# Shaping a nanobody against a SPOR domain-containing protein

The target is a SPOR domain-containing protein from Flavobacteriales.

Target sequence: MRFFIITFLFSISYSFCQKTEGILKIDQDSLVSKIIELKIKINEEVYASQFYSIQLYYGSYETAKIIESDTKKRFPDESVRLTFETPNYKVQIGPYRGFKKTNDLLKSLKKIYPSAFLIEPKNNL

Starting nanobody, numbered sequentially along the chain: QVQLQESGGGLVQAGGSLRLSCAASGSISSIWLMGWYRQAPGKEREFVAGILRAGGTFYADSVKGRFTISRDNDTVYLQMNSLKPEDTAVYYCAAVVPSPRLPGSGIEYWGQGTQVTVSS

Predicted starting complex, target first:
Amino acid sequence: MRFFIITFLFSISYSFCQKTEGILKIDQDSLVSKIIELKIKINEEVYASQFYSIQLYYGSYETAKIIESDTKKRFPDESVRLTFETPNYKVQIGPYRGFKKTNDLLKSLKKIYPSAFLIEPKNNL
Amino acid sequence: QVQLQESGGGLVQAGGSLRLSCAASGSISSIWLMGWYRQAPGKEREFVAGILRAGGTFYADSVKGRFTISRDNDTVYLQMNSLKPEDTAVYYCAAVVPSPRLPGSGIEYWGQGTQVTVSS
């Protein structure tokens, strides 16, 4: 019975000598964090280079005209357009370079035109 | 859903005044644009005046300086002054809410209309 206790204590001591496995686990967690940080930075650069527009409205002609007129009055230096897209009319503002700048503008525009949403331009021509 | 109830129409002599009211009920917190349209017999419906929740008023050229749109909570008013026989029409209240089904789209709700008749 005394020999089994000594053998059991040796096994516990052997487990404590494996600190190296804990260090490797910590290093793997740090590497995962660095990979996640790098992905975030790459995504930020891609979004900064893209062009975006904001659609203010899609619906009846009379409402679309009101929104086009209001938006041109509020933002006289911005590119505002009204176009027909079957069966309705759409009002758009833009394009703008970069997601963050455009999304900040969208937040302001939604206070006036709650239907407003972000459009990625399909192409860069 | 949104329900609109117009009131204040009637018969008035030329040069007179009327005040139309439109009370909105139902899912009214999402209404961001309200306005008035009119339709004379045998003619197309035309825009009269509109008001944004965010502020800003809009008028057809034919009514500028004579009509004033205003809003008090969920009720929209159209003060019509210096009325002319050509203002004779059925006046409709309209409200616009965002569409939950189509991003960027609006849903338009309409009242039943109120008759305005301006006699010579």
């Amino acid at each position: 019975m005394r020999f089994f206790i000594i053998t059991f204590l040796f096994s516990i001591s052997y487990s404590f000598c494996q600190k190296t496995e804990g260090i490797l686990k910590i290093d793997q967690d740090s590497l995962v964090s660095k990979i996640i940080e790098l992905k975030i930075k790459i995504n930020e650069e891609v979004y900064a280079s893209q062009f975006y527009s904001i659609q203010l409205y899609y619906g009846s002609y009379e409402t679309a005209k009101i929104i086009e007129s209001d938006t041109k009055k509020r933002f006289p230096d911005e590119s505002v357009r009204l176009t027909f897209e079957t069966p309705n009319y759409k009002v758009q503002i833009g394009p703008y370079r970069g997601f963050k700048k455009t999304n900040d503008l969208l937040k302001s525009l939604k206070k006036i035109y709650p239907s407003a949403f972000l459009i990625e331009p399909k192409n860069n021509l | 859903q949104v329900q609109l109830q117009e009131s204040g129409g009637g018969l008035v002599q030329a040069g007179g005044s009327l005040r139309l009211s439109c009370a909105a009920s139902g899912s009214i917190s999402s209404i961001w644009l309200m306005g008035w349209y009119r339709q004379a017999p045998g003619k197309e419906r035309e825009f009269v005046a509109g008001i944004l929740r965010a502020g800003g008023t809009f008028y057809a050229d034919s009514v500028k300086g004579r009509f004033t749109i205003s809003r008090d909570n969920d009720t929209v008013y159209l003060q019509m002054n210096s009325l002319k026989p050509e203002d004779t029409a059925v006046y409709y209240c309209a409200a616009v809410v965002p569409s939950p089904r189509l991003p960027g789209s609006g849903i338009e709700y309409w009242g039943q209309g109120t008759q305005v008749t301006v006699s010579s």

All structures and outcomes here are computed rather than measured, and real binding may differ.

## 1. S105A

S105A, in the binder's CDR3, appears beneficial to predicted binding. Serine hydrogen-bonds to target S115 through its backbone, and alanine keeps that bond. The hydroxyl therefore seems dispensable, although the unchanged contact does not explain the gain. This mutant becomes the running best.

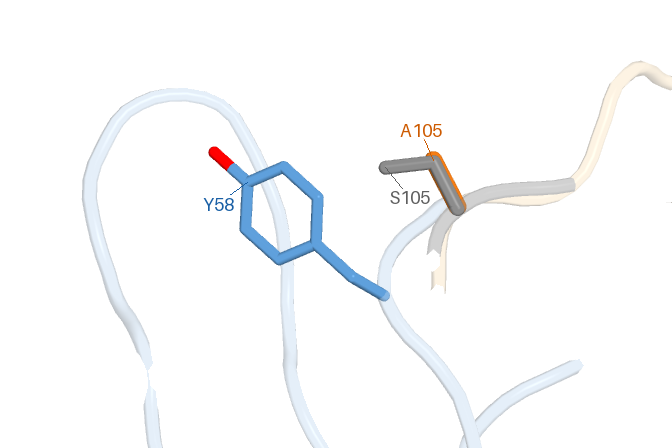
S105A beside target Y58, with the old side chain in gray, the new one in orange and the target in blue. Throughout, dashed lines are the polar contacts of just the one model drawn; the text follows the consensus of the predictions, so the two can differ.

## 2. L52Y+A105F+G106W

When you put L52Y+A105F+G106W into the binder, predicted affinity falls sharply. In the running best, L52 of CDR2 lies against target D70, while the backbones of CDR3 residues A105 and G106 bond to target S115 and Y58, respectively. The mutant has no reliable placement on the target. Backbone bonds need a close approach, which large rings could obstruct, but no single mutation can be blamed. None is kept.

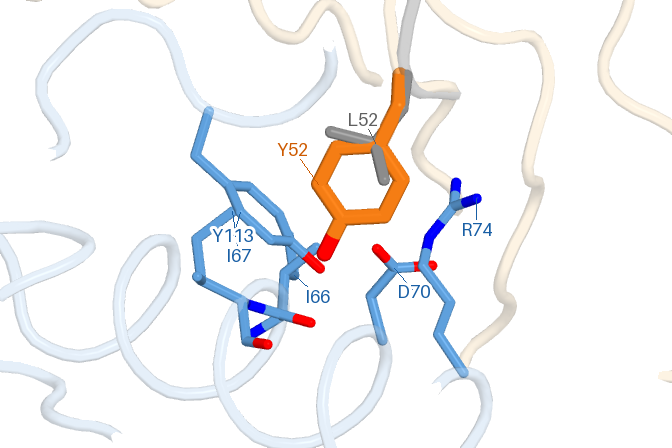
L52Y, overlaid on the earlier design's pose, near target I66, I67, D70, R74 and Y113.

## 3. E108D

The E108D mutant's computed affinity decreases greatly. Binder E108, in CDR3, hydrogen-bonds to target S60 and T63, and with aspartate the binding mode becomes uncertain. Aspartate keeps the charge but is a methylene shorter, which suggests that the carboxylate needs glutamate's reach to meet these hydroxyl-bearing residues. Glutamate stays.

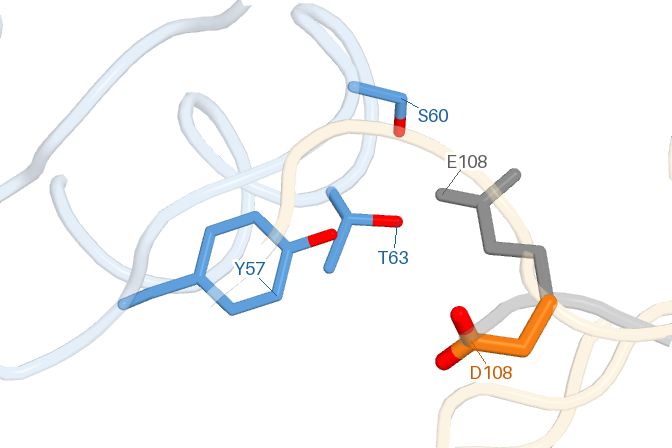
E108D, overlaid on the earlier design's pose, with target Y57, S60 and T63.

## 4. G55D

G55D, in CDR2, appears detrimental to modelled binding. The backbone of binder G55 hydrogen-bonds to target R74, and aspartate preserves this bond without adding a salt bridge to the arginine. The contacts leave the loss unexplained, though the loop may prefer a conformation that glycine adopts more easily. The mutation is dropped.

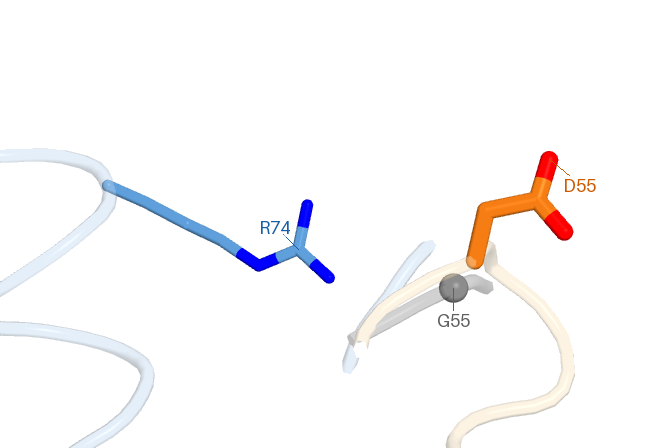
G55D next to target R74.

## 5. A54S

When you put A54S into CDR2, expected affinity drops steeply. The methyl group of binder A54 rests on target I112, whereas the serine mutant yields no dependable complex. A hydroxyl pressed against isoleucine would give up water without gaining a partner, a plausible cost even for so small a change. Alanine is retained.

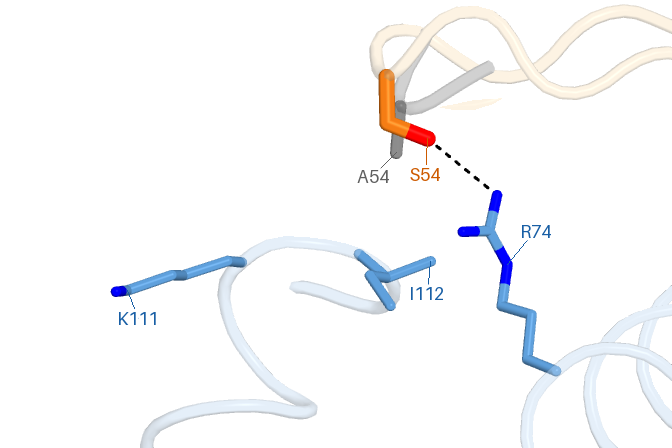
A54S with target R74, K111 and I112.

## 6. G55S+G56P

The G55S+G56P mutant's predicted affinity decreases sharply. Binder G55 bonds through its backbone to target R74, which the adjacent G56 only grazes. With both replaced, the binder's position is unresolved. Serine narrows the available backbone angles and proline restricts them severely, so CDR2 may lose its shape, though their effects cannot be separated. Both glycines stay.

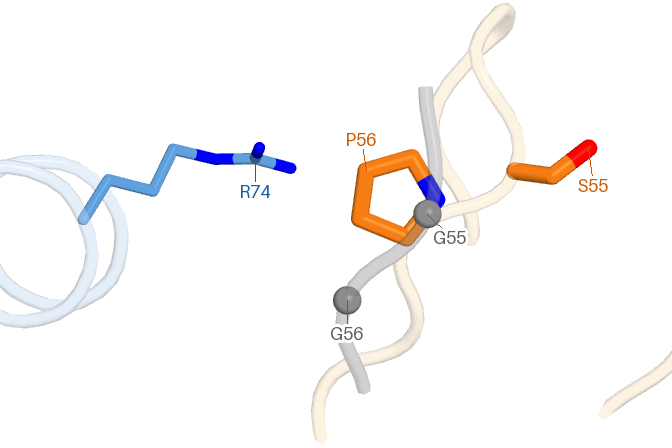
G55S+G56P beside target R74.

## 7. G106Y

G106Y appears highly detrimental to computed binding. Binder G106 pairs backbone to backbone with Y58 on a target strand, and the tyrosine mutant cannot be placed with confidence. A large ring probably interferes with the approach of the main chains. This suggests that G106W alone could have spoiled mutant 2. The running best is unchanged.

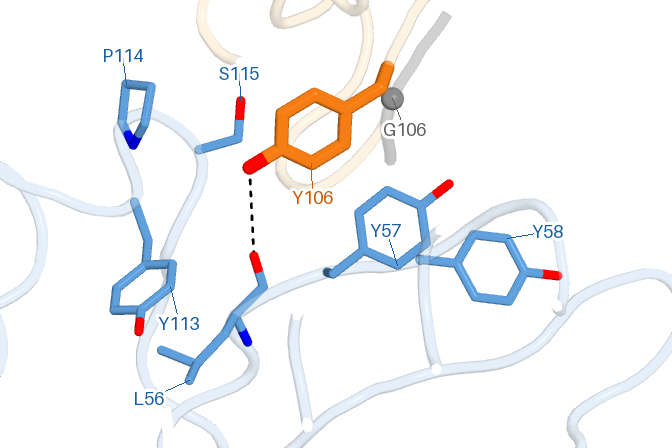
G106Y among target L56, Y57, Y58, Y113, P114 and S115.

## 8. F58L+A105L

When you put F58L+A105L into the binder, modelled affinity falls a long way. Binder F58, in CDR2, covers target helix residues I66, S69 and D70, and the backbone of binder A105 bonds to target S115. No convincing complex emerges for the mutant. Leucine might cover too little at 58 or occupy too much room at 105, and the pair cannot distinguish these causes. Neither is kept.

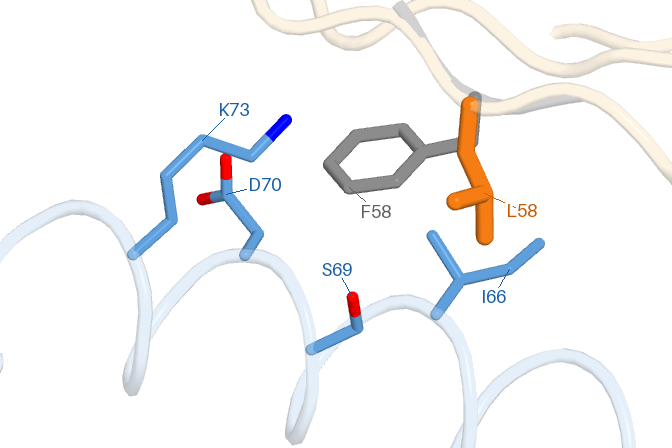
F58L, overlaid on the earlier design's pose, against target I66, S69, D70 and K73.

## 9. L33F

The L33F mutant's expected affinity is greatly reduced. Binder L33, in CDR1, sits against T63 and I66 of the target helix, and phenylalanine leaves the docking in doubt. Both side chains are hydrophobic, so shape is the likelier problem: a rigid ring may not fit where branched leucine does. Leucine remains.

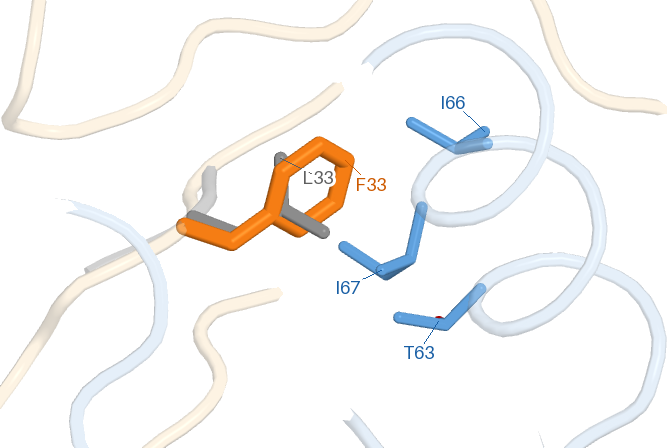
L33F facing target T63, I66 and I67.

## 10. F58L

F58L alone appears strongly detrimental to predicted binding. Without the ring that lies across target I66, S69 and D70, the binder again has no trustworthy placement. A broad, flat side chain seems to suit this face of the helix better than a smaller aliphatic one. F58L suffices to account for mutant 8, leaving the effect of A105L unknown, and it is discarded.

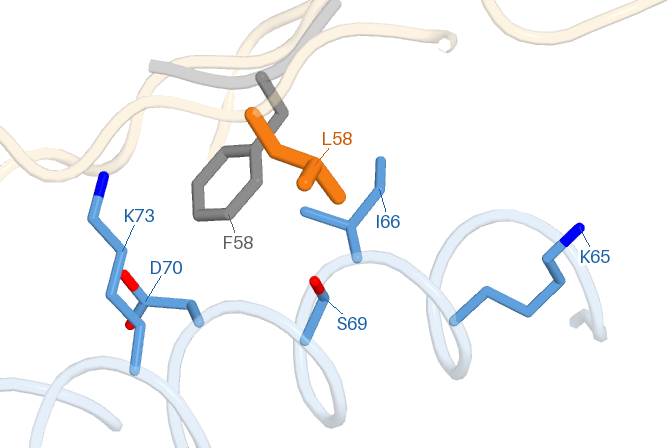
F58L with target K65, I66, S69, D70 and K73.

## 11. L52E

When you put L52E into CDR2, computed affinity plummets. Binder L52 leans on target D70, and the glutamate mutant gives no clear binding mode. The mutation would bring a carboxylate close to another, so charge repulsion and lost nonpolar packing are both reasonable explanations. The running best still carries only S105A.

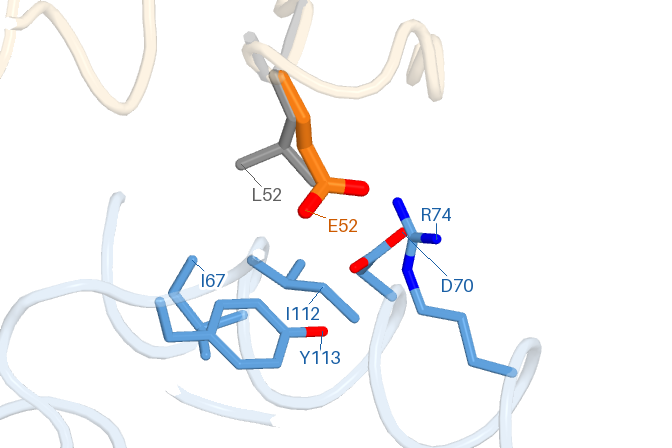
L52E, overlaid on the earlier design's pose, near target I67, D70, R74, I112 and Y113.

## 12. F58Y+G106A

The F58Y+G106A mutant's predicted affinity increases. Binder Y58 keeps the ring's contacts with target I66, S69 and D70 and adds a hydrogen bond to D70, a natural partner for a phenolic hydroxyl. Binder A106 preserves the backbone pairing with target Y58 and now also touches target Y57, so a methyl group seems to fit where a ring fares poorly. Either mutation could supply the gain, and both enter the running best.

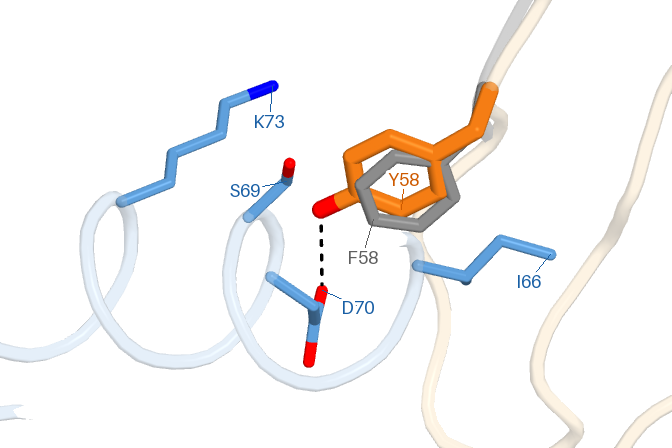
F58Y against target I66, S69, D70 and K73.

## 13. W32F

W32F, in CDR1, appears beneficial to modelled binding. Tryptophan contacts target Y57, I67 and P114. Phenylalanine keeps Y57 and P114 but gives up I67, and binder L52 loses a contact with target Y113. These losses do not explain an improvement, though the smaller ring may settle more comfortably into this largely nonpolar patch. W32F is carried forward.

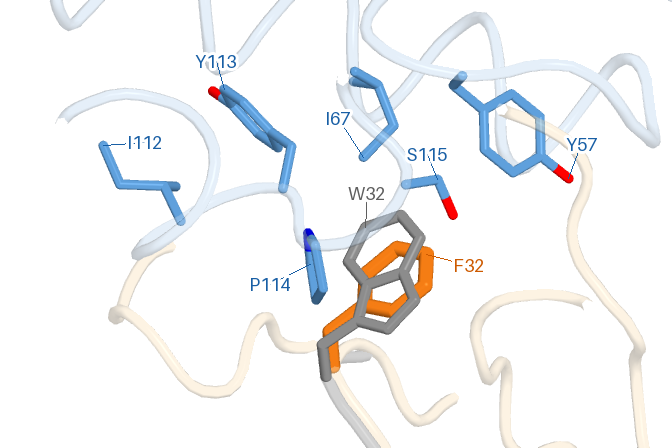
W32F among target Y57, I67, I112, Y113, P114 and S115.

## 14. A105N+A106Y

When you put A105N+A106Y into CDR3, expected affinity falls sharply. Binder N105 loses the backbone bond to target S115 and merely brushes that residue and target Y58. Binder Y106 lies against target Y57 and S115, but both it and binder G104 lose their backbone pairing with target Y58. Binder F32 also shifts from target Y57 to I67 and Y113.

The larger side chains seem to pry the loop off the strand, and the new packing does not compensate. This agrees with mutant 7, although asparagine may share the blame. Neither mutation is kept.

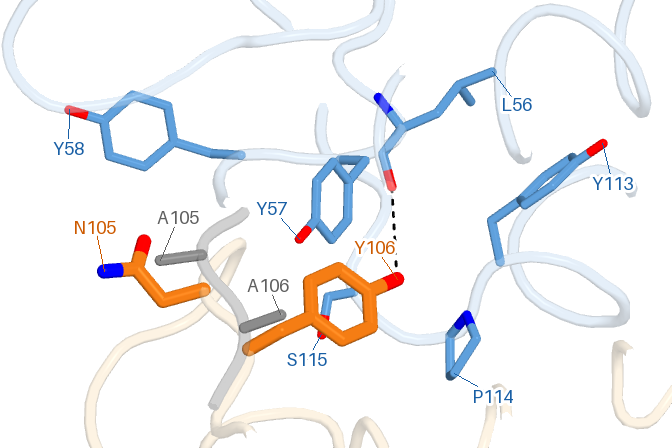
A105N+A106Y with target L56, Y57, Y58, Y113, P114 and S115.

## 15. L102R

The L102R mutant's computed affinity is roughly maintained. Binder L102, in CDR3, has no persistent contact with the target, and arginine only skims target Y58. The position probably lies at the rim of the interface, where a charge can stay solvated while contributing little. The running best stays as it is.

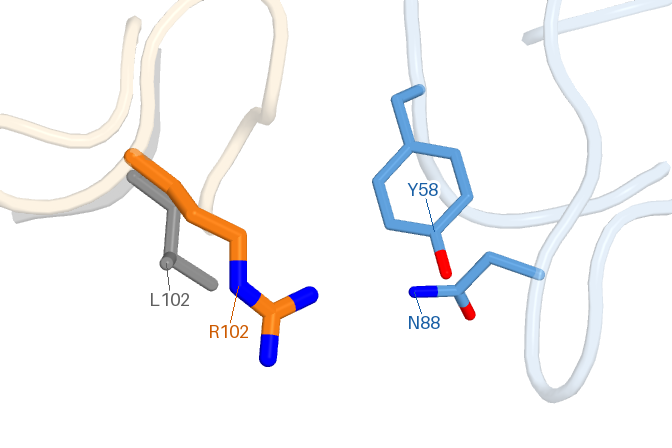
L102R near target Y58 and N88.

## 16. V97T+L102R+A106G

V97T+L102R+A106G, all in CDR3, appears beneficial to predicted binding. Neither valine nor threonine at binder position 97 makes a lasting target contact. Binder R102 now rests on target Y58, whose ring is a suitable surface for arginine. Restoring binder G106 gives up the contact with target Y57 but keeps the backbone bond to target Y58.

Elsewhere, binder V96 gains contact with target Y57, binder F32 reaches target I67, and binder G104 gains a backbone pairing with target S115. The loop seems to seat itself more snugly, but no one mutation can be credited, and L102R alone makes little difference in mutant 15. All three pass into the running best.

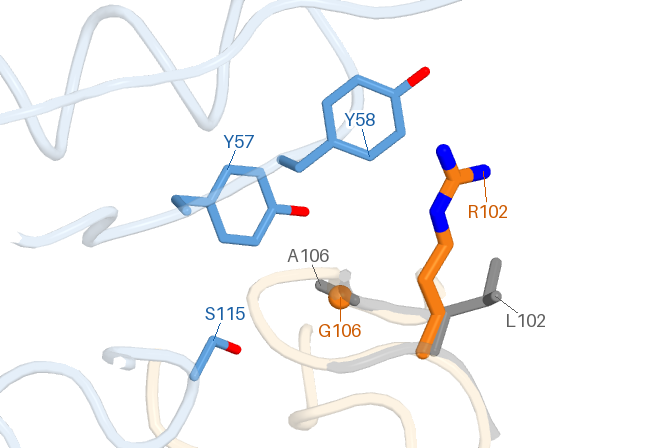
L102R+A106G beside target Y57, Y58 and S115.

## 17. E108W

When you put E108W into CDR3, modelled affinity drops steeply. The mutation removes the carboxylate that suits target S60 and T63, and no reliable complex remains. Tryptophan is bulky and cannot accept hydrogen bonds as glutamate does. Together with E108D, this suggests that the site needs both an acceptor and the reach to deliver it. Glutamate is retained.

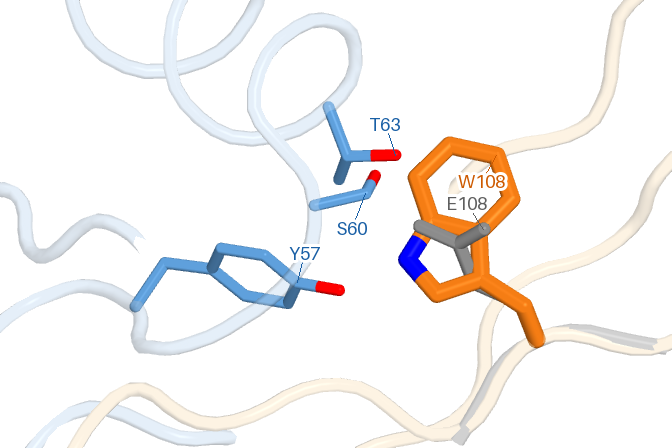
E108W, overlaid on the earlier design's pose, with target Y57, S60 and T63.

## The final design and what the target wants

Mutant 16 is the overall best. It differs from the start by W32F+F58Y+V97T+L102R+S105A and is predicted to bind far better, with a confidently modelled interface.

Final sequence: QVQLQESGGGLVQAGGSLRLSCAASGSISSIFLMGWYRQAPGKEREFVAGILRAGGTYYADSVKGRFTISRDNDTVYLQMNSLKPEDTAVYYCAAVTPSPRRPGAGIEYWGQGTQVTVSS

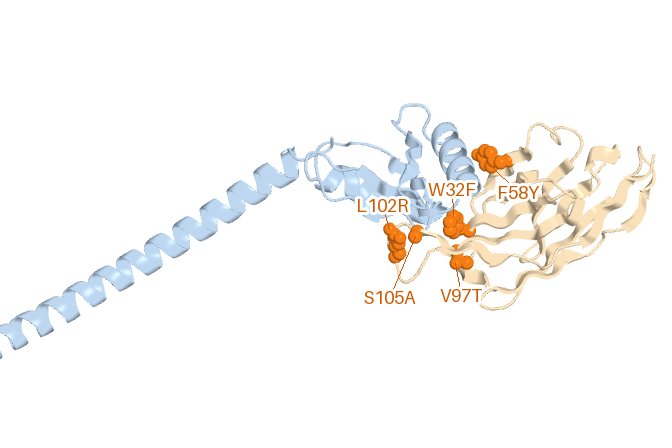
The whole final complex, with the target in pale blue, the binder in pale orange and the side chains that differ from the start as orange spheres.

The predictions favor a CDR3 whose backbone lies close to the target. Binder G104, A105 and G106 carry the main-chain hydrogen bonds to target Y58 and S115, and small residues suit this stretch: alanine at 105, and glycine or alanine at 106. Around them, binder V96, P98, R102 and P103 meet target Y57, P114, Y58 and F117, respectively. Binder position 108 is best left as glutamate, reaching target S60 and T63.

Along the target helix, the predictions favor closely fitted hydrophobic side chains. Binder L33 and L52 lie against it, as do framework residues Y37 and F47. Binder position 58 wants an aromatic ring, with tyrosine also bonding to target D70. Nearby in the binder, phenylalanine is preferred to tryptophan at 32, alanine at 54 suits target I112, and glycine is favored at 55, beside target R74.

The computed results argue against large rings at binder positions 33 and 106, leucine at 58, acidic residues at 52 and 55, serine at 54, replacing the glycine pair at 55 and 56, and either aspartate or tryptophan at 108.